# Mutational analysis of a minibinder against a Lucilia acylphosphatase-like protein

The target was an acylphosphatase-like domain-containing protein from Lucilia, possibly represented here by a single domain, and the binder was a helical minibinder of 84 residues.

Target sequence: MSHQIFSRDFHIEANIPEGLFEAFMVAQAKLLNLKGNIEKTAQGFKGHLEGEKETMEKLQYIVEKAEQFLSKIKTMIFSELKEIKQYTVENFSVKK

Starting binder sequence: NYIKQIRKILKKAEKLLKKVEKMSKSSSLVAIIELYSEGLNIIVDLDEVKKHMENDPEFKRLFKEAEKILKEIFKKLKEMKENQ

Modelled complex:
């Protein structure tokens, strides 16, 4: 029984109040046991995720479901899942 | 197995409603978002098993009960967010 770990990056164009999406993503990462980071950009957000395949895919679906509550998401791009041998980060954090 | 799945989901929804009912009216936006995040995880779990609705009356009943609880949860959280 091996637990394969994957990594993935995301880029989101959105007009969401500062702090709200970051708090949502921190909460989701805690609930799904995902590691990585999120950073505010001029047009939205970018970040990095590490975790098991099923939970990484679940996060993408959850973000899609959350659109109406969080405000408007214009585009959402998740990179392909890439298998990695071990976690490269210890937690999920908000970058400045 | 799918009956066990829906019962587990219903239990999660019931627990979340209790958390929301204990929540202070002056709770921070972050606290509201944390509970909202839990609710969305339950919604996704529910969506994953929705296909069994047509085949089993007991599943349908439990599914509808879970939906009712989740609707109440999100109504309360929306009201709390609007009072921020």
């Amino acid at each position: 029984m091996s637990h394969q770990i994957f990594s993935r990056d995301f880029h989101i164009e959105a007009n969401i109040p500062e702090g709200l999406f970051e708090a949502f993503m921190v909460a989701q990462a805690k609930l799904l046991n995902l590691k990585g980071n999120i950073e505010k950009t001029a047009q939205g957000f970018k970040g990095h995720l590490e975790g098991e395949k099923e939970t990484m895919e679940k996060l993408q679906y959850i973000v899609e479901k959350a659109e109406q509550f969080l405000s408007k998401i214009k585009t959402m791009i998740f990179s392909e899942l890439k298998e990695i041998k071990q976690y490269t980060v210890e937690n999920f954090s908000v970058k400045k | 197995n799918y009956i066990k799945q829906i019962r587990k989901i219903l239990k999660k929804a019931e627990k979340l409603l209790k958390k929301v009912e204990k929540m202070s009216k002056s709770s921070s936006l972050v606290a509201i978002i944390e509970l909202y995040s839990e609710g969305l995880n339950i919604i996704v779990d529910l969506d994953e098993v929705k296909k069994h609705m047509e085949n089993d009356p007991e599943f349908k009943r439990l599914f509808k009960e879970a939906e009712k609880i989740l609707k109440e949860i999100f109504k309360k959280l929306k009201e709390m967010k609007e009072n921020q």

The site on the target combined a hydrophobic patch (Leu20, Ala23, Phe24, Leu31, Ile62), polar and charged helical residues (Gln28, Lys58, Tyr61), and a loop carrying Ala66 and Phe69. The starting binder met it mainly through its second helix. All structures and outcomes below were computed from predicted interfaces, not measured. Each round mutated the binder and compared the result with the reference, the best design up to that point.

## 1. Tyr36→Met and Ser37→Ala

These mutations in the second helix were predicted to be strongly beneficial, and the variant became the reference. Tyr36 had lain against target Phe24, Ala66 and Phe69, whereas methionine only grazed Phe69. Ala37 kept the backbone hydrogen bond to target Gln28 and added close contact with that residue and Phe24. Binder Leu40 and Phe74 now reached Phe69, and Asn41 bonded to target Lys58, although some other contacts lapsed. Smaller side chains may have let the helix settle closer, but neither mutation could be credited alone.

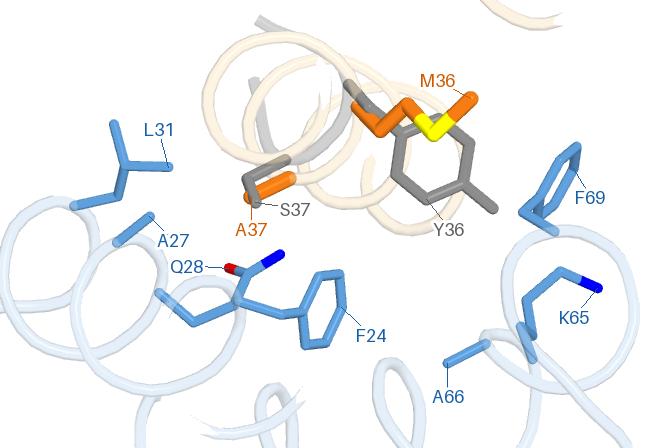
Ser37→Ala and Tyr36→Met near target Phe24, Gln28 and Phe69, with old side chains gray, new ones orange and target residues blue. Throughout, dashed lines are the polar contacts of just the one model drawn; the text counts only contacts that most of the models share.

## 2. Ile33→Leu

With Ile33→Leu, the design ranked far worse. Isoleucine had nestled against target Leu20, Ala23 and Phe24, but the leucine variant could not be placed reliably on the target. The two residues are equally large and similarly hydrophobic, which suggests that this patch was sensitive to where the side chain branches.

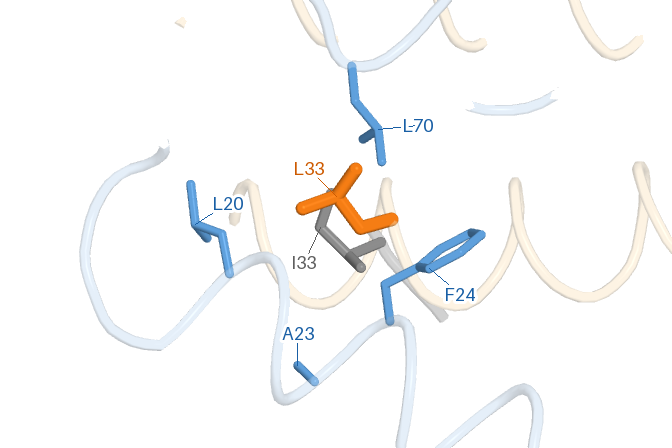
Ile33→Leu beside target Leu20, Ala23 and Phe24.

## 3. Asn41→Trp and Val44→Ile

This pair was expected to make a much weaker binder, and no dependable complex emerged. Asn41 had hydrogen-bonded to target Gln28 and Lys58, while Val44 sat against Lys58, Tyr61 and Ile62. Both replacements added bulk, and tryptophan cannot reproduce an amide's bonding, so crowding and lost polar contacts were both plausible causes.

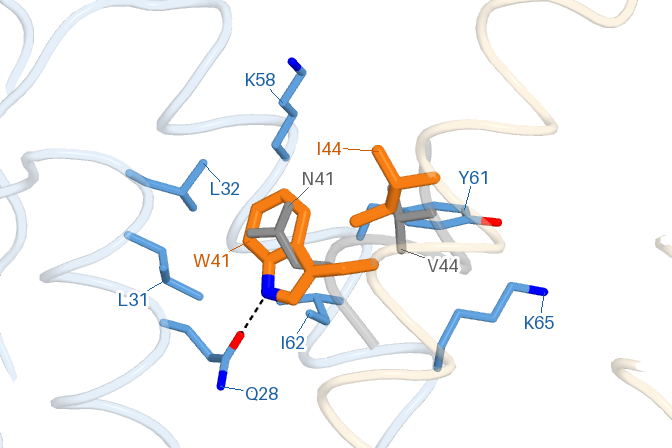
Asn41→Trp and Val44→Ile among target Gln28, Lys58, Tyr61 and Ile62.

## 4. Glu34→Gln and Ala37→Leu

The variant carrying these mutations ranked far below the reference, with its binding mode unresolved. Glu34 had only brushed target Ala27, whereas Ala37 lay tight against Phe24 and Gln28. Insufficient room for leucine was the likelier explanation, although the loss of charge at position 34 was not tested separately.

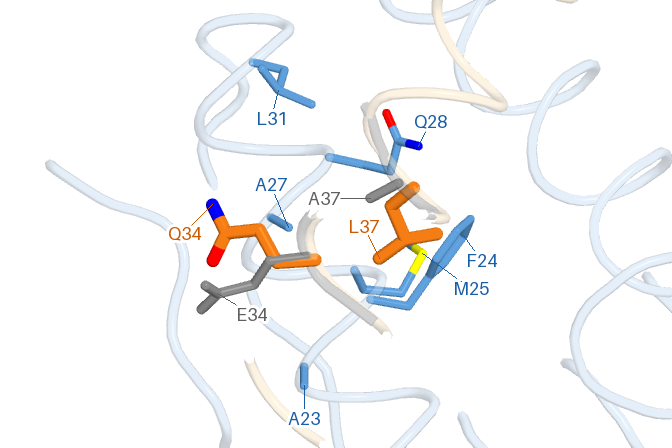
Ala37→Leu and Glu34→Gln, superimposed on the earlier design's pose, near target Phe24, Ala27 and Gln28.

## 5. Asp47→Glu and Lys81→Leu

Together these mutations were predicted to be highly deleterious. Asp47 had formed a hydrogen bond with target Tyr61 and a salt bridge with Lys65. Lys81, in the binder's third helix, had skimmed target Phe69 and Leu70. The variant's placement was too uncertain to interpret, but the longer glutamate may have carried its charge past its partners, and removing the lysine may also have mattered.

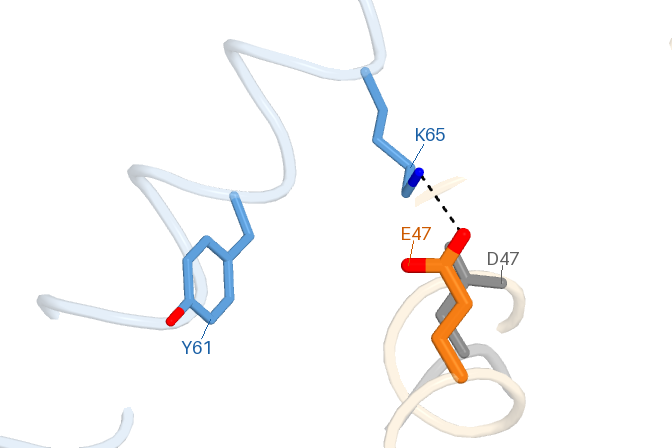
Asp47→Glu beside target Tyr61 and Lys65.

## 6. Ile33→Val and Ile43→Leu

This combination was predicted to bind worse. Val33 stayed against target Leu20 and Phe24, exchanging Ala23 for Leu70. At position 43, isoleucine had touched the ring of target Phe69, while leucine met Lys65 instead. Giving up that aromatic contact may have been costly, though the two effects could not be separated.

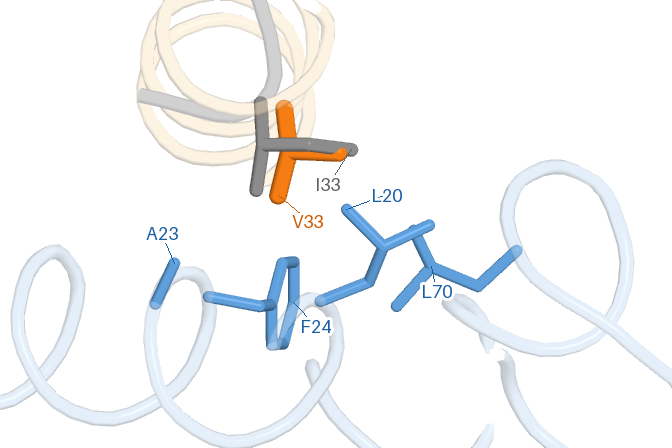
Ile33→Val with target Leu20, Ala23, Phe24 and Leu70.

## 7. Leu29→Lys and Asn41→Gln

A much weaker binder was expected from this pair, for which no trustworthy arrangement was found. Leu29 had covered target Leu20, and lysine brought a charge to that nonpolar contact. Glutamine preserved the amide of Asn41 but extended it by one carbon, perhaps too far for bonding to target Gln28 and Lys58.

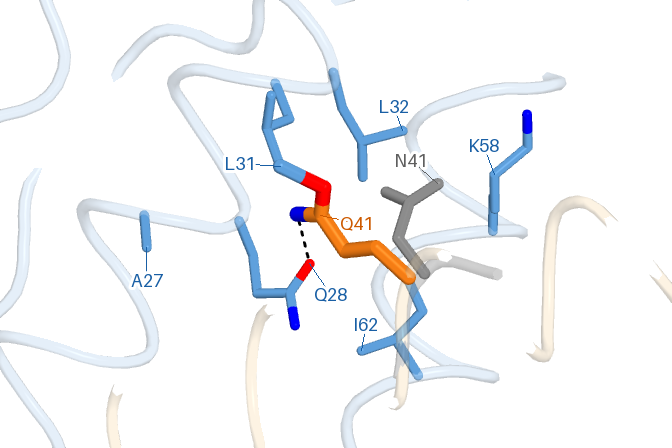
Asn41→Gln near target Gln28, Leu31 and Lys58.

## 8. Leu29→Ile and Ala37→Asp

These mutations ranked far worse and left the binder without a credible position on the target. Isoleucine retained the hydrophobicity that Leu29 had offered target Leu20, albeit in another shape. Aspartate was the more drastic change, since it would probably bury a charge where Ala37 had met target Phe24 and Gln28.

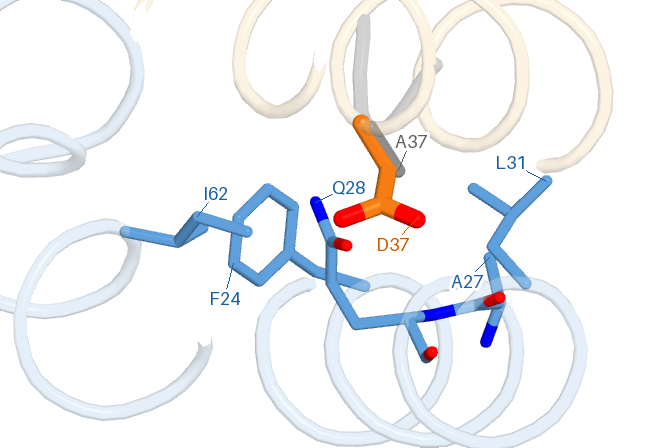
Ala37→Asp, overlaid on the earlier design's pose, with target Phe24, Ala27 and Gln28.

## 9. Ile33→Leu and Ala37→Met

Binding was predicted to be far worse with this pair, and the modelled complex was unreliable. The original residues had flanked target Phe24. Because Ile33→Leu had been similarly damaging alone in round 2, the result said little about whether a flexible methionine could fit at position 37.

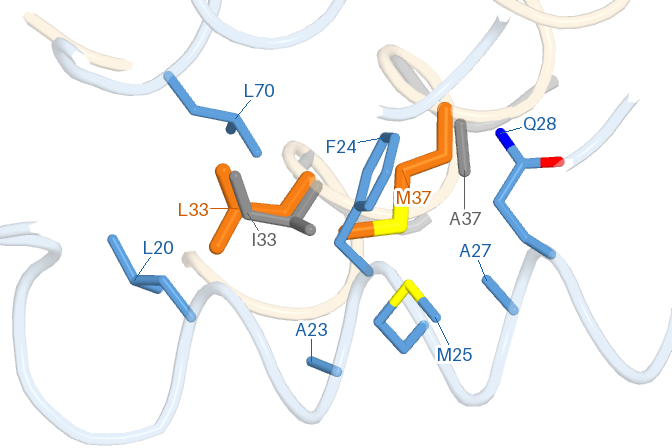
Ala37→Met and Ile33→Leu, placed on the earlier design's pose, around target Leu20, Phe24 and Gln28.

## 10. Met36→Ser and Glu48→Arg

The design ranked far worse with these mutations. Ser36 made contact with target Phe69, which methionine had only grazed. Arg48 came against target Lys58, whereas glutamate had had no persistent partner. Bringing positive charges together may have been unfavorable, but the contacts did not account well for so large a decline.

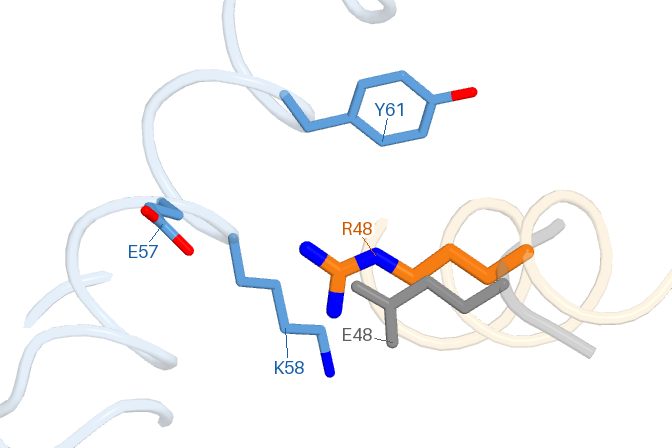
Glu48→Arg near target Glu57, Lys58 and Tyr61.

## 11. Ala37→Ser and Ile43→Gln

This pair was predicted to be deleterious. Ser37 remained against target Phe24 and added hydrogen bonds to its backbone and to Gln28, while binder Met36 moved closer to target Phe69. Gln43, however, lost isoleucine's contact with Phe69 and found no lasting substitute. The new bonds apparently failed to offset that loss or the cost of burying a hydroxyl.

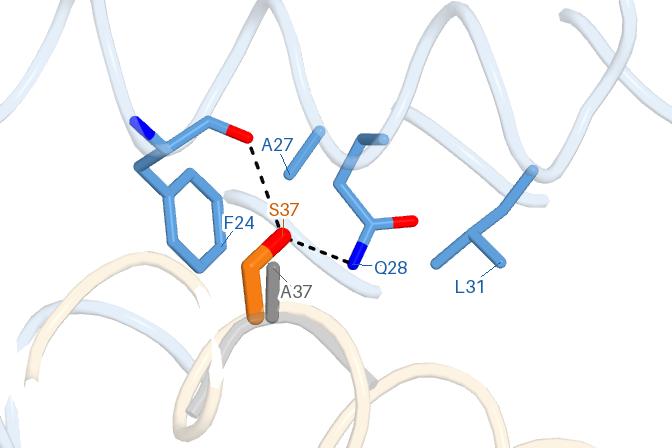
Ala37→Ser beside target Phe24 and Gln28.

## 12. Val44→Ala

Val44→Ala was predicted to bind better, and this variant became the reference. Alanine retained valine's contacts with target Lys58, Tyr61 and Ile62, and binder Asn41 gained contact with target Leu31. A methyl group therefore seemed sufficient here. Alanine also favors helices more than valine does, and may have allowed a closer approach.

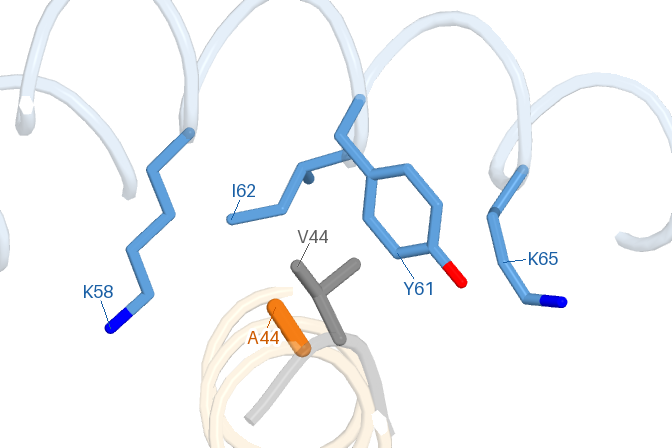
Val44→Ala against target Lys58, Tyr61 and Ile62.

## 13. Leu29→Gln

On its own, Leu29→Gln was expected to give a much weaker binder. Glutamine kept only a marginal contact with target Leu20. Further along the helix, binder Asn41 lost its hydrogen bonds to target Gln28 and Lys58 and its contact with Leu31. This suggested that Leu29 served as a hydrophobic anchor for the helix as a whole.

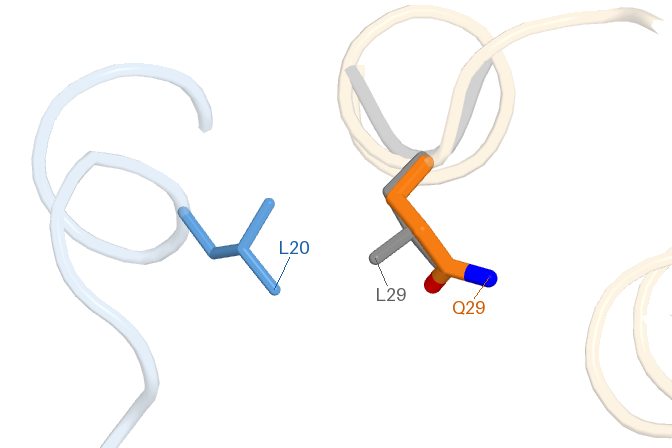
Leu29→Gln beside target Leu20.

## 14. Ile33→Val and Leu40→Glu

The double mutant ranked better and was carried forward as the reference. Ile33 had been touching target Ala23 and Phe24, while valine met Leu20 and Phe24. Glu40 traded leucine's nonpolar contacts with target Phe24, Ala66 and Phe69 for a hydrogen bond to Gln68, which binder Met36 now also touched. Binder Asn41 lost its bond to target Lys58, and Ile43 and Phe74 lost contacts too.

Since Val33 had also appeared in the poorer variant of round 6, a polar link to the loop was an attractive explanation, but no variant isolated it.

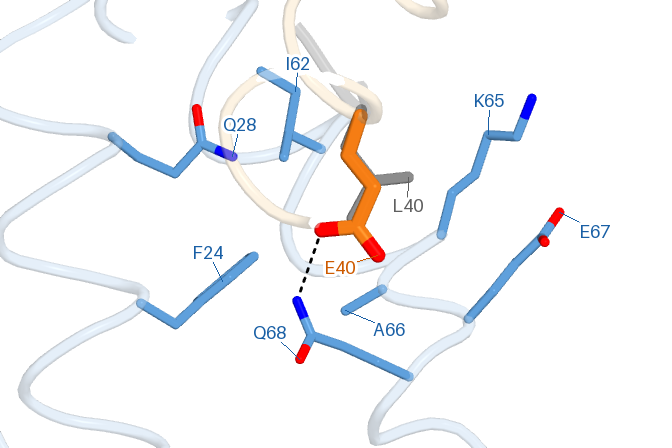
Leu40→Glu near target Phe24, Ala66 and Gln68.

## 15. Glu14→Lys and Glu48→Met

These mutations were predicted to be neutral, so the reference was retained. Position 14, in the first helix, had no sustained contact with the target in either form. Glu48 by now formed a salt bridge with target Lys58 but also lay near Glu54, a like charge. Methionine simply rested against Lys58, so the lost attraction and relieved repulsion may have cancelled. Elsewhere, binder Asn41 regained its bond to Lys58, while Asp47 lost its salt bridge to target Lys65.

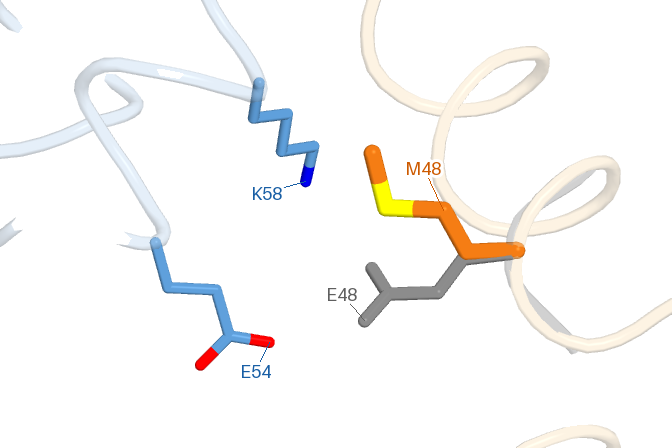
Glu48→Met with target Glu54 and Lys58.

## 16. Glu38→Gln and Lys81→Leu

Worse binding was predicted for this pair. Gln38 made fuller contact with target Leu31 than glutamate had, but Leu81 lost the lysine's light touch on Gln68. The hydrogen bond from binder Glu40 to target Gln68 and the salt bridge from binder Asp47 to target Lys65 both disappeared. These losses probably outweighed the added nonpolar contact.

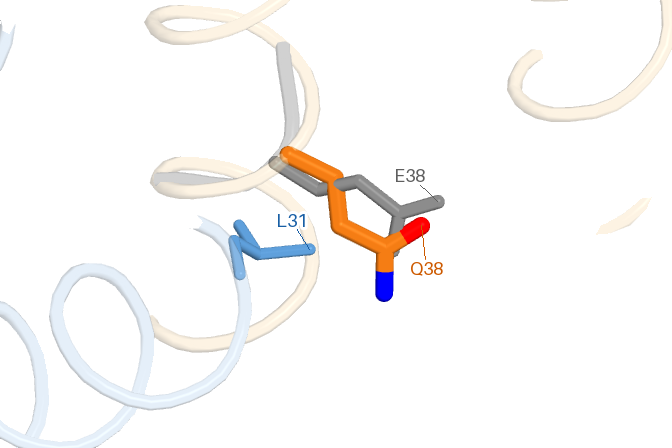
Glu38→Gln beside target Leu31.

## 17. Glu48→Met and Lys81→Leu

This variant also ranked worse. Met48 again lay against target Lys58 in place of the salt bridge, and Leu81 again made no lasting contact. Because Met48 had been tolerated in round 15, suspicion fell on Leu81. As in round 16, the bond between binder Glu40 and target Gln68 vanished, suggesting that Lys81 supported it indirectly.

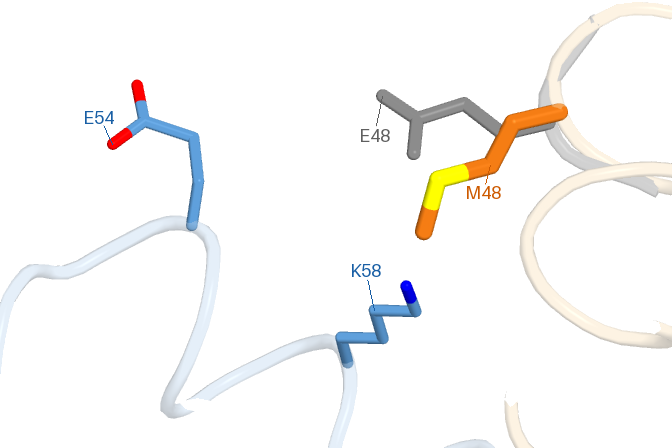
Glu48→Met near target Glu54 and Lys58.

## 18. Met36→Ser and Ala37→Tyr

The pair was predicted to be severely deleterious, and no convincing complex was obtained. Met36 had contacted target Gln68, which the short serine might not reach. Tyrosine put an aromatic ring where only a methyl group had lain against target Phe24 and Gln28, making a clash likely. Ser36 had also accompanied the large decline in round 10, so both may have contributed.

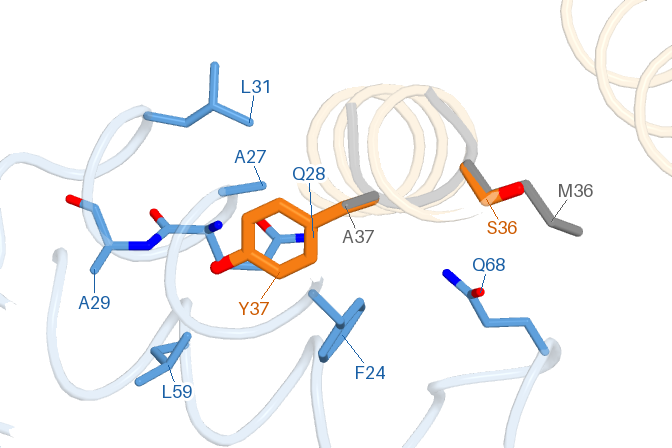
Ala37→Tyr and Met36→Ser, superimposed on the earlier design's pose, with target Phe24, Gln28 and Gln68.

## 19. Leu29→Glu and Glu40→Met

These mutations were expected to yield a weaker binder. Glu29 still touched target Leu20, but placed a charge by a hydrophobic side chain. Met40 spread across target Phe24, Ile62, Lys65, Ala66 and Phe69, while the links from binder positions 36 and 40 to Gln68 were lost. The broader contact did not yield a net gain, though the change at position 29 may have masked any benefit.

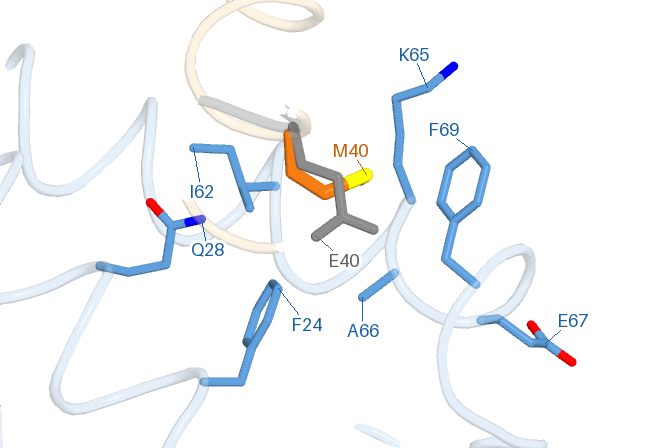
Glu40→Met among target Phe24, Ile62, Lys65, Ala66 and Phe69.

## What the predictions favor at this site

The best design was the reference from round 14, carrying Ile33→Val, Tyr36→Met, Ser37→Ala, Leu40→Glu and Val44→Ala. It ranked far better than the starting binder, and its interface was predicted with confidence.

Final binder sequence: NYIKQIRKILKKAEKLLKKVEKMSKSSSLVAIVELMAEGENIIADLDEVKKHMENDPEFKRLFKEAEKILKEIFKKLKEMKENQ

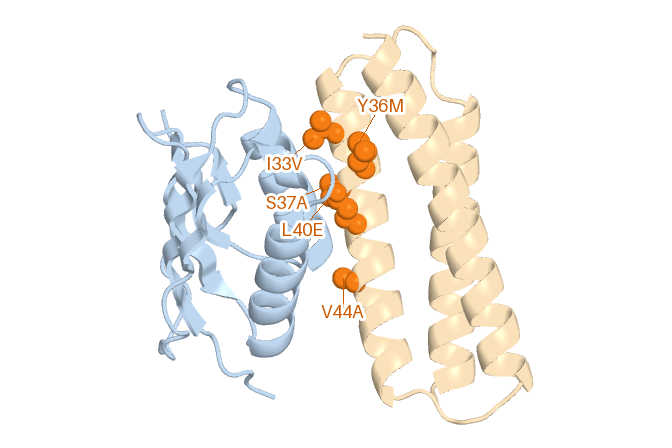
The final complex, with the target pale blue, the binder pale orange and side chains that differ from the start as orange spheres.

The predictions favored a closely seated second helix with a hydrophobic anchor at one end: leucine at binder position 29 against target Leu20, and a β-branched valine or isoleucine at 33 against Phe24. Small side chains suited the middle, with alanine at 37 facing target Phe24 and Gln28, and alanine at 44 facing Lys58, Tyr61 and Ile62.

Polar groups completed the modelled interface. Binder Asn41 bonded to target Gln28, Asp45 paired with Lys58, and Asp47 engaged Tyr61 and Lys65. Binder Glu40 and Met36 met Gln68 in the target's loop, apparently aided by Lys81, while position 48 seemed to accept glutamate or methionine.

The clearest changes to avoid, each predicted to be deleterious alone, were glutamine at 29 and leucine at 33. Paired mutations argued less directly against charge at 29, bulk or charge at 37, longer side chains at 41, 44 and 47, serine at 36, arginine at 48, and replacing Ile43 or Lys81. Overall, the predictions favored close fit and well-placed polar partners over added side-chain bulk.